Target, toxin RelE2 (bacterial): MPIVWLPAAVQDIIHIRTYISDNDPVSARNVAQRIDQSVSNLAKMPNMGRPGRLLGTRELVVSGTPYLAVYRVQNSRVEILRVLHGRQPFPDNDTI

Starting antibody Fv, with VH and VL each numbered sequentially: VH: QVQLQQSGAELVRAGSSVKMSCKASGYTFTDSFMNWVKQRPGQGLEWIGYIFPIIGFTSYNEKFKGKTTLTVDRSSSTAYMQLRSLTSEDAAVYFCARGIVVGNYPPHGRLDSWGQGTTLTVSS VL: DIQMTQTTSSLSASLGDRVTISCRASQDVSSYLNWYQQKPDGTVKLLIYYASKLQSGVPSRFSGSGSGTDYSLTISNLEHEDIATYFCQQGKSYLVTFGGGTKLEIK

Modelled complex:
């Protein structure tokens, strides 16, 4: 099942990488690798995340990081909506 | 100004592998997608796949999954495409192209800057 | 998969002419439709994105129109530098697909 990064998720990734790189470049590389690995697994196992807090979404904890991927399975693809820190306030459906 | 400078023409024996490069400048390499496109002589354009350089995530056209490997070197702002088990069907010009996020659909869908192309010739 | 069709494979016109190149998608692409120019030397440039928006640095004699499954590229006041092959491309699907191209020659 193809994986599609929506614009907000792309911006989340850029922000995460920039923030960590300013403080700990080694951890930034590790977090990037874990995001890639966790999200790539959704291609074969689209339902492995838990039912999300937002209607129609699922949440995948990025193993070994404080981040989670908010996604949905729609139109025969996995759409990555956001990548959020686990303590961030959740956006409503209109901000996706 | 955005520039994508591709490596030179390749002549490679059938059955072997080749790795070509695309060096990016004039923008933040990690903030955009890098796509690869194949053009056989006298034919149209065929999308191979993309890499999202900030995390190394790749997406492939199913036709090319067993044929191609996309990688990046972030420190040199360079994208790479490796083709393996070369046949005469792989002889083509290969382009790299920067993909920009457009709306709520795939962020690689607008190819706003293209490399000059790398010609691959496959010998028996 | 979304198939893109350019039924005219080659087209001949005179300097100063107005030329229209057609492109049809196998399903609705919701104006996520781009046009590219490939010069004879192989150089490729984006001309039009989102069906009708002009890419920066592209002359205003290029324009795009259409919606749904049917799209057009128009070149008004044809110039010698417009000798090229023109490709449409849909950006609706994750699987990017191109039209077969329309080669423009100036007689």
């Amino acid at each position: 099942m193809p994986i599609v990064w929506l614009p907000a998720a792309v911006q989340d990734i850029i922000h995460i990488r920039t923030y960590i790189s300013d403080n700990d470049p080694v951890s930034a590389r590790n977090v990037a690798q874990r995001i890639d690995q966790s999200v790539s697994n959704l291609a074969k196992m689209p339902n492995m995340g838990r039912p999300g807090r937002l209607l129609g979404t699922r949440e995948l904890v990025v193993s070994g990081t404080p981040y989670l991927a908010v996604y949905r399975v729609q139109n025969s693809r996995v759409e990555i909506l956001r990548v959020l820190h686990g303590r961030q306030p959740f956006p409503d459906n209109d901000t996706i | 100004q955005v520039q994508l400078q591709q490596s030179g023409a390749e002549l490679v024996r059938a059955g072997s592998s080749v790795k070509m490069s695309c060096k990016a400048s004039g923008y933040t390499f990690t903030d955009s997608f890098m796509n690869w496109v194949k053009q056989r002589p006298g034919q149209g354009l065929e999308w191979i796949g993309y890499i999202f350089p900030i995390i190394g995530f790749t997406s492939y056209n199913e036709k090319f999954k067993g044929k191609t490997t996309l990688t990046v070197d972030r420190s040199s702002s360079t994208a790479y495409m490796q083709l393996r088990s070369l046949t005469s069907e792989d002889a083509a010009v290969y382009f790299c192209a920067r993909g920009i996020v457009v709306g709520n659909y795939p962020p690689h869908g607008r190819l706003d800057s293209w490399g000059q192309g790398t010609t691959l010739t496959v010998s028996s | 998969d979304i198939q893109m069709t350019q039924t005219t494979s080659s087209l001949s016109a005179s300097l100063g002419d107005r030329v229209t190149i057609s492109c049809r998608a196998s399903q609705d692409v919701s104006s996520y439709l781009n046009w590219y120019q490939q010069k004879p030397d192989g150089t490729v440039k984006l001309l039009i994105y989102y069906a009708s928006k002009l890419q920066s640095g592209v002359p205003s004699r290029f324009s795009g129109s259409g919606s749904g499954t049917d799209y057009s590229l128009t070149i008004s006041n044809l110039e010698h530098e417009d000798i090229a092959t023109y490709f449409c491309q849909q950006g609706k699907s994750y699987l990017v697909t191109f039209g077969g191209g329309t080669k423009l020659e100036i007689k």

All structures and binding effects described here were predicted computationally, and none was measured.

## Round 1

The VH p.Thr30Gln variant, set against the starting design, was predicted to be a stronger binder. Thr30, in CDR-H1, had made no persistent contact, whereas Gln30 grazed target Arg17. The longer polar side chain may have helped by reaching this helical residue. The variant became the running best.

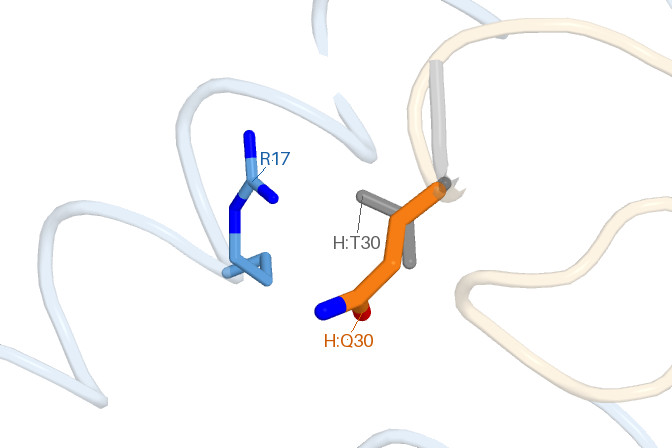
VH p.Thr30Gln beside target Arg17, with the old side chain in gray, the new one in orange and the target in blue. The close-ups each come from a single predicted structure, whose polar contacts are dashed; the discussion ignores those that don't recur across predictions.

## Round 2

Modelling placed VH p.Pro106Leu above the running best. In CDR-H3, Pro106 had only brushed target Val4, a strand residue, while Leu106 packed against it. Better nonpolar contact was a plausible benefit in this setting, although removing proline could also have relaxed the loop. The mutation was carried forward.

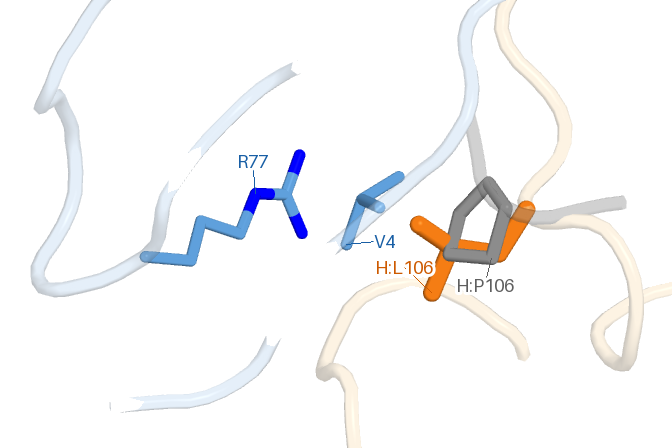
VH p.Pro106Leu with target Val4 and Arg77.

## Round 3

For VH p.Gly56Pro with p.Gly103Asn, the prediction was greatly reduced binding. Gly56 in CDR-H2 had lightly touched target Asp36, and Gly103 in CDR-H3 had lightly touched target Pro7. The variant could not be placed reliably on the target. Glycine permits tight turns and close approaches, so either replacement may have distorted a loop. Neither was kept.

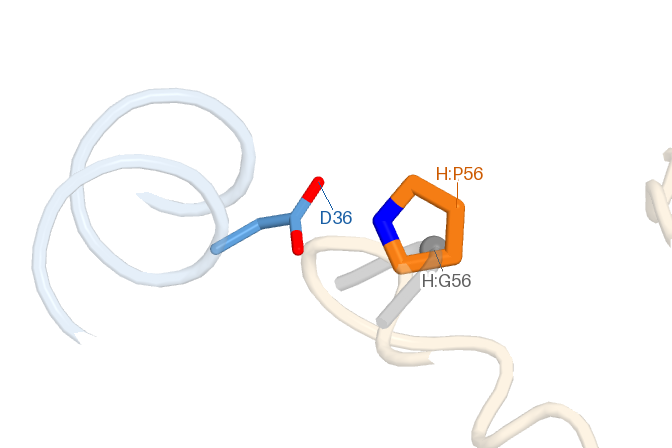
VH p.Gly56Pro near target Asp36, superimposed on the earlier design's pose.

## Round 4

Modelled with the target, the VH p.Tyr50Leu and p.Phe57Ile variant appeared a much weaker binder. In CDR-H2, Tyr50 had skimmed target Ile3 and Trp5, and Phe57 had packed against both, as well as Val39 and Ser40. No dependable binding mode emerged. Exchanging two rings for branched aliphatic chains may have spoiled the fit around target Trp5, but their effects were not separated. The pair was discarded.

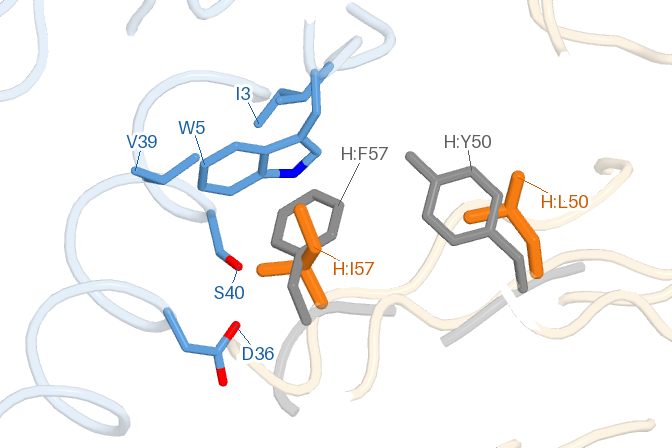
VH p.Phe57Ile and p.Tyr50Leu, overlaid on the earlier pose, with target Ile3, Trp5, Asp36, Val39 and Ser40.

## Round 5

Together, VH p.Gln30Thr, p.Phe52Tyr and p.Leu106Pro were expected to weaken the complex greatly. Two of these reversed the earlier gains near target Arg17 and Val4. The third added a hydroxyl to a CDR-H2 ring that had packed against target Val10 and Ile13, where a polar group might be costly to bury. The variant's placement was uncertain and no single cause could be assigned. The running best stood.

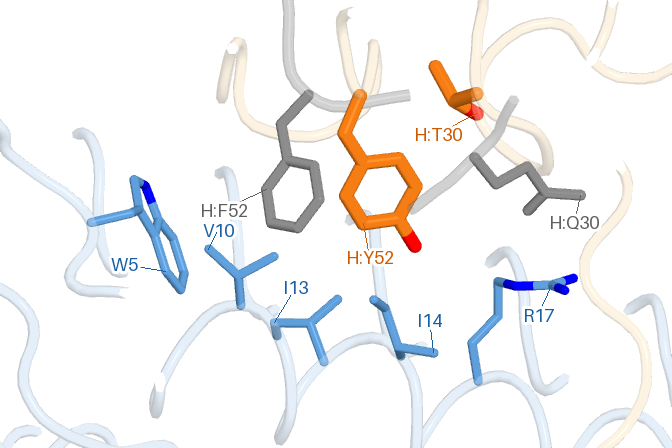
VH p.Phe52Tyr and p.Gln30Thr with target Trp5, Val10, Ile13, Ile14 and Arg17.

## Round 6

Compared with the running best, VH p.Ile55Leu was predicted to bind far more weakly. Ile55 in CDR-H2 had nestled among target Trp5, Ile13, Ala32 and Asp36, and the variant had no reliable pose. Leucine is similarly hydrophobic but branches farther from the backbone, a shape that may not have suited the surrounding residues of this design. Ile55 remained.

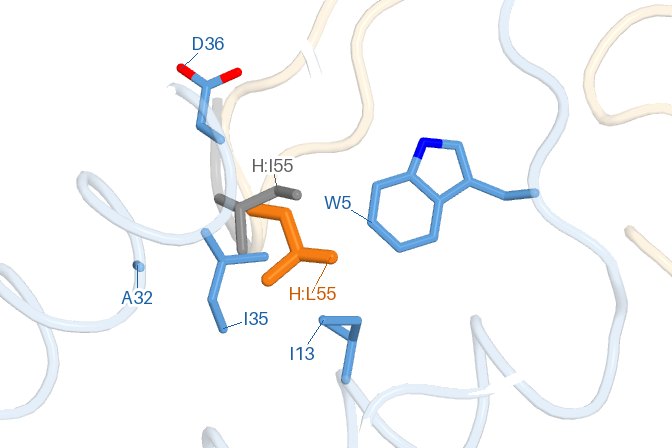
VH p.Ile55Leu, laid over the earlier pose, among target Trp5, Ile13, Ala32, Ile35 and Asp36.

## Round 7

The calculations put VL p.Leu95His far below the running best. Neither leucine nor histidine at this CDR-L3 position made lasting contact with the target, so the contacts did not explain the result. An indirect effect on loop support or VH–VL packing was possible. The mutation was dropped.

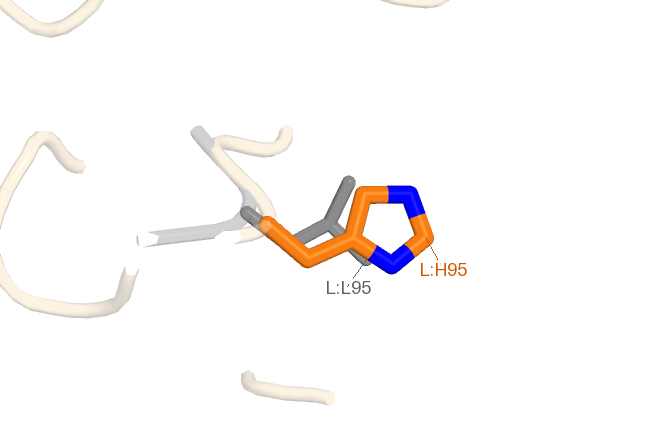
VL p.Leu95His, with no target residue near enough to be drawn.

## Round 8

VH p.Val101Ile was examined with p.Gly103Ile, and the predicted effect was a large loss of binding. In CDR-H3, Val101 had packed against target Pro7 and Val10, with Gly103 just reaching Pro7. Both mutations added bulk near the start of this target helix and may have crowded it, although the modelled complex was too uncertain to show this. Both were set aside.

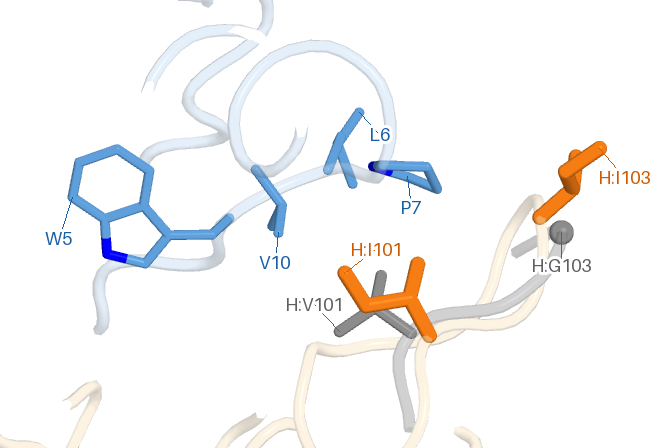
VH p.Val101Ile and p.Gly103Ile, superimposed on the earlier pose, with target Trp5, Leu6, Pro7 and Val10.

## Round 9

In the model, VH p.Phe52Thr, p.Gly103Leu and p.Leu106Trp together gave a seemingly far weaker binder. They removed the ring lying against target Val10 and Ile13 and enlarged the side chains beside target Pro7 and Val4. No trustworthy pose resulted. Lost packing or crowding could have been responsible, and Gly103, though changed in several unfavorable variants, had never been changed alone. None was retained.

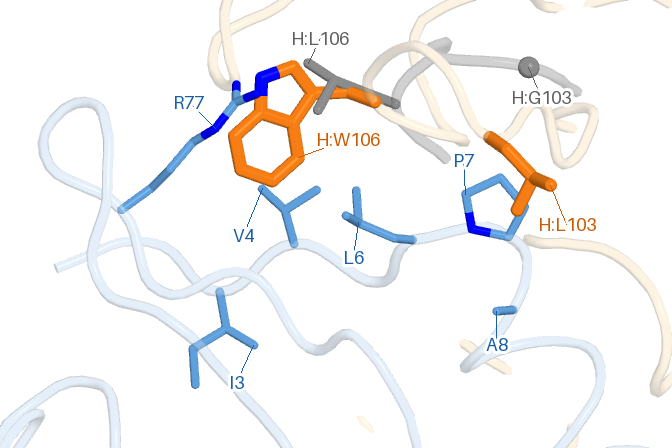
VH p.Leu106Trp and p.Gly103Leu, overlaid on the earlier pose, with target Ile3, Val4, Leu6, Pro7, Ala8 and Arg77.

## Round 10

The combination of VH p.Ile55Leu, p.Phe57Ser and p.Gly99Ala was expected to strengthen the complex. Leu55 kept the contacts with target Trp5, Ile13 and Ala32 and packed against Ile35 in place of Asp36. Ser57 gave up the phenylalanine's packing and hydrogen-bonded to target Asp36, a natural partner for a hydroxyl. Position 99 in CDR-H3 had no regular target contact before or after.

Elsewhere, VH Pro107 gained packing against target Pro7 and Val10, while VH Phe33 lost its packing against target Trp5 and VH Leu106 its packing against target Val4. Since p.Ile55Leu alone had been strongly unfavorable, its effect evidently depended on the accompanying mutations, perhaps because the small Ser57 made room. All three entered the running best.

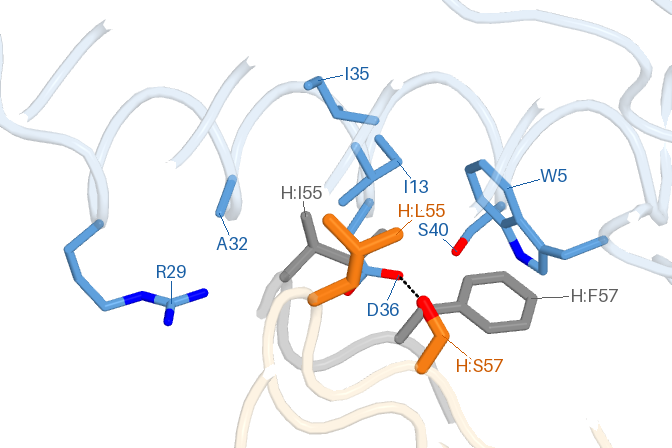
VH p.Ile55Leu and p.Phe57Ser with target Trp5, Ile13, Arg29, Ala32, Ile35, Asp36 and Ser40.

## Round 11

Set against the running best, VH p.Val102Ile with VL p.Tyr94Asp was a weaker binder by prediction. In CDR-H3, Ile102 lost the valine's faint contact with target Gln11. In CDR-L3, Tyr94 had packed against target Val4 and Arg77, whereas Asp94 lay against Pro2. VH Pro107 also lost its packing against target Pro7. A short, charged side chain was plausibly a poor substitute for the ring beside Val4, but it was not tested alone. The pair was not adopted.

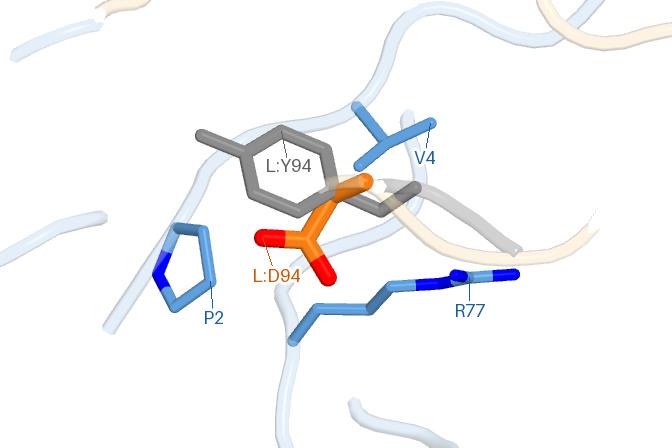
VL p.Tyr94Asp with target Pro2, Val4 and Arg77.

## Round 12

Prediction placed VH p.Phe33Tyr well below the running best, by a large margin. Phe33 in CDR-H1 had packed against target Val10, and the variant could not be positioned with confidence. The only addition was a hydroxyl, suggesting that this nonpolar site lacked either the room or a hydrogen-bonding partner for it. Phe33 was kept.

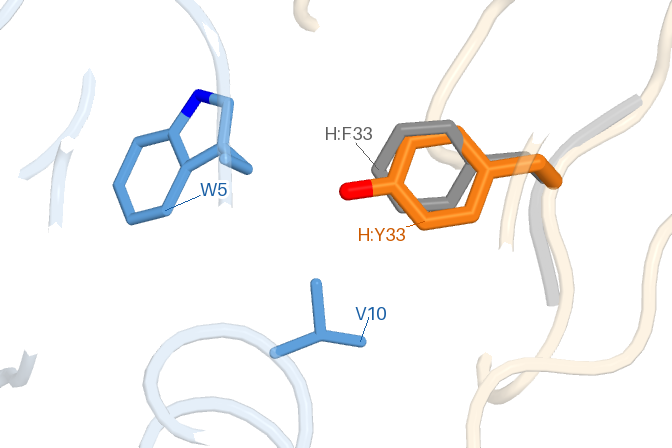
VH p.Phe33Tyr, laid over the earlier pose, with target Trp5 and Val10.

## Round 13

For VH p.Tyr50Asn and p.Ile54Leu with VL p.Tyr94Leu, the computed result was sharply reduced binding. VH Tyr50 had grazed target Ile3 and Trp5, VH Ile54 had packed against target Ile13, Ile14 and Arg17, and VL Tyr94 had rested on target Val4 and Arg77. The variant's binding mode was unresolved. Altering both the helix and strand contacts may have been too disruptive, and the running best was unchanged.

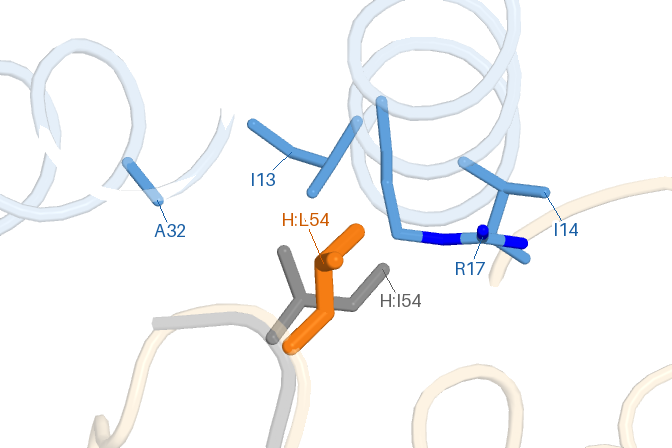
VH p.Ile54Leu, superimposed on the earlier pose, with target Ile13, Ile14, Arg17 and Ala32.

## Round 14

The VH p.Asp31Asn variant appeared a weaker binder when modelled with the target. Asp31 in CDR-H1 had packed against target Ile14 and formed a salt bridge with Arg17. Asn31, similar in size but neutral, preserved the packing and lost the salt bridge, which pointed to the charge as the useful feature. Asp31 was retained.

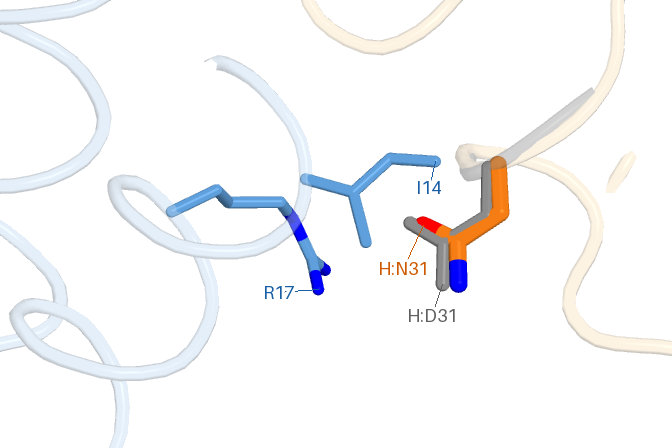
VH p.Asp31Asn with target Ile14 and Arg17.

## Round 15

VH p.Leu111Ser with VL p.Gln55Glu was expected to strengthen the complex. These positions, in CDR-H3 and CDR-L2 respectively, had no sustained target contact before or after, and the hydrogen bond from VH Ser57 to target Asp36 disappeared. The contacts therefore did not account for the gain, which may have arisen from loop conformation or overall charge. Both mutations were carried forward.

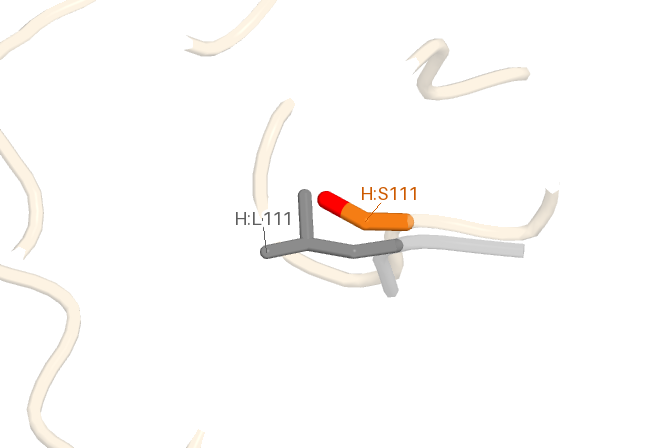
VH p.Leu111Ser, with no target residue within drawing range.

## Round 16

Relative to the running best, VH p.Val102Lys, p.Leu106Val and p.Arg110Phe together were predicted to give a stronger binder. Leu106 had by then only brushed target Val4 and Leu6, and none of the three new CDR-H3 residues contacted the target consistently. VL Tyr94, however, gained a hydrogen bond to the backbone of target Trp5. A rearranged CDR-H3 may have allowed this, though no one mutation could be credited. All three were kept.

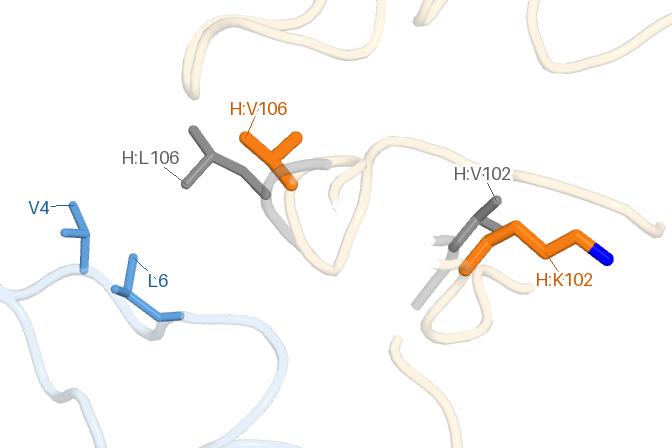
VH p.Leu106Val and p.Val102Lys with target Val4 and Leu6.

## Final design and target preferences

The best design overall came from round 16 and had this sequence: VH: QVQLQQSGAELVRAGSSVKMSCKASGYTFQDSFMNWVKQRPGQGLEWIGYIFPILGSTSYNEKFKGKTTLTVDRSSSTAYMQLRSLTSEDAAVYFCARAIVKGNYVPHGFSDSWGQGTTLTVSS VL: DIQMTQTTSSLSASLGDRVTISCRASQDVSSYLNWYQQKPDGTVKLLIYYASKLESGVPSRFSGSGSGTDYSLTISNLEHEDIATYFCQQGKSYLVTFGGGTKLEIK

It carried VH p.Thr30Gln, p.Ile55Leu, p.Phe57Ser, p.Gly99Ala, p.Val102Lys, p.Pro106Val, p.Arg110Phe and p.Leu111Ser, together with VL p.Gln55Glu. It was predicted to bind far better than the starting design, with a confidently modelled interface.

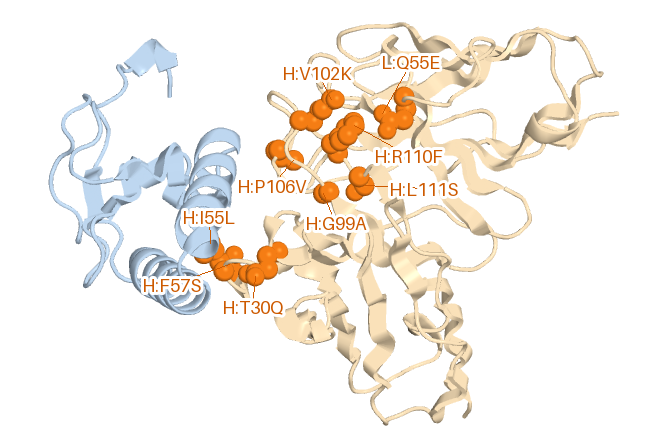
The final complex, with the target in pale blue, the binder in pale orange and side chains that differ from the start as orange spheres.

The predictions favored a closely fitted nonpolar core. VH Phe33 and Phe52 presented aromatic rings to target Val10, with Phe52 also meeting Ile13. Branched aliphatic chains covered the helices: VH Val101 at target Pro7, Val10 and Gln11, VH Ile54 at target Ile13, Ile14 and Arg17, and VH Leu55 between target Trp5, Ile13, Ala32, Ile35 and Asp36. The compact ring of VH Pro107 lay against target Trp5, Leu6, Pro7 and Val10. Leucine at VH 55 was favored only in the company of VH Ser57 and Ala99.

Around this core, the models favored polar partners. These were an acidic residue at VH 31 for target Arg17, a long neutral amide at VH 30 that packed against target Arg17 and hydrogen-bonded to Arg29, and a tyrosine at VL 94 that covered target Val4 and hydrogen-bonded to the Trp5 backbone. Target Arg29 also hydrogen-bonded with VH Ile54 through the backbone and lay against the like-charged VH framework residue Arg74, which was never varied.

The clearest changes to avoid, according to the predictions, were adding a hydroxyl to VH Phe33, neutralizing VH Asp31, introducing VH Leu55 on its own and placing histidine at VL 95. Replacements of VH Tyr50, Phe52, Ile54, Gly56, Val101, Gly103 and VL Tyr94 were disfavored too, but only in combinations, so the evidence against each was weaker.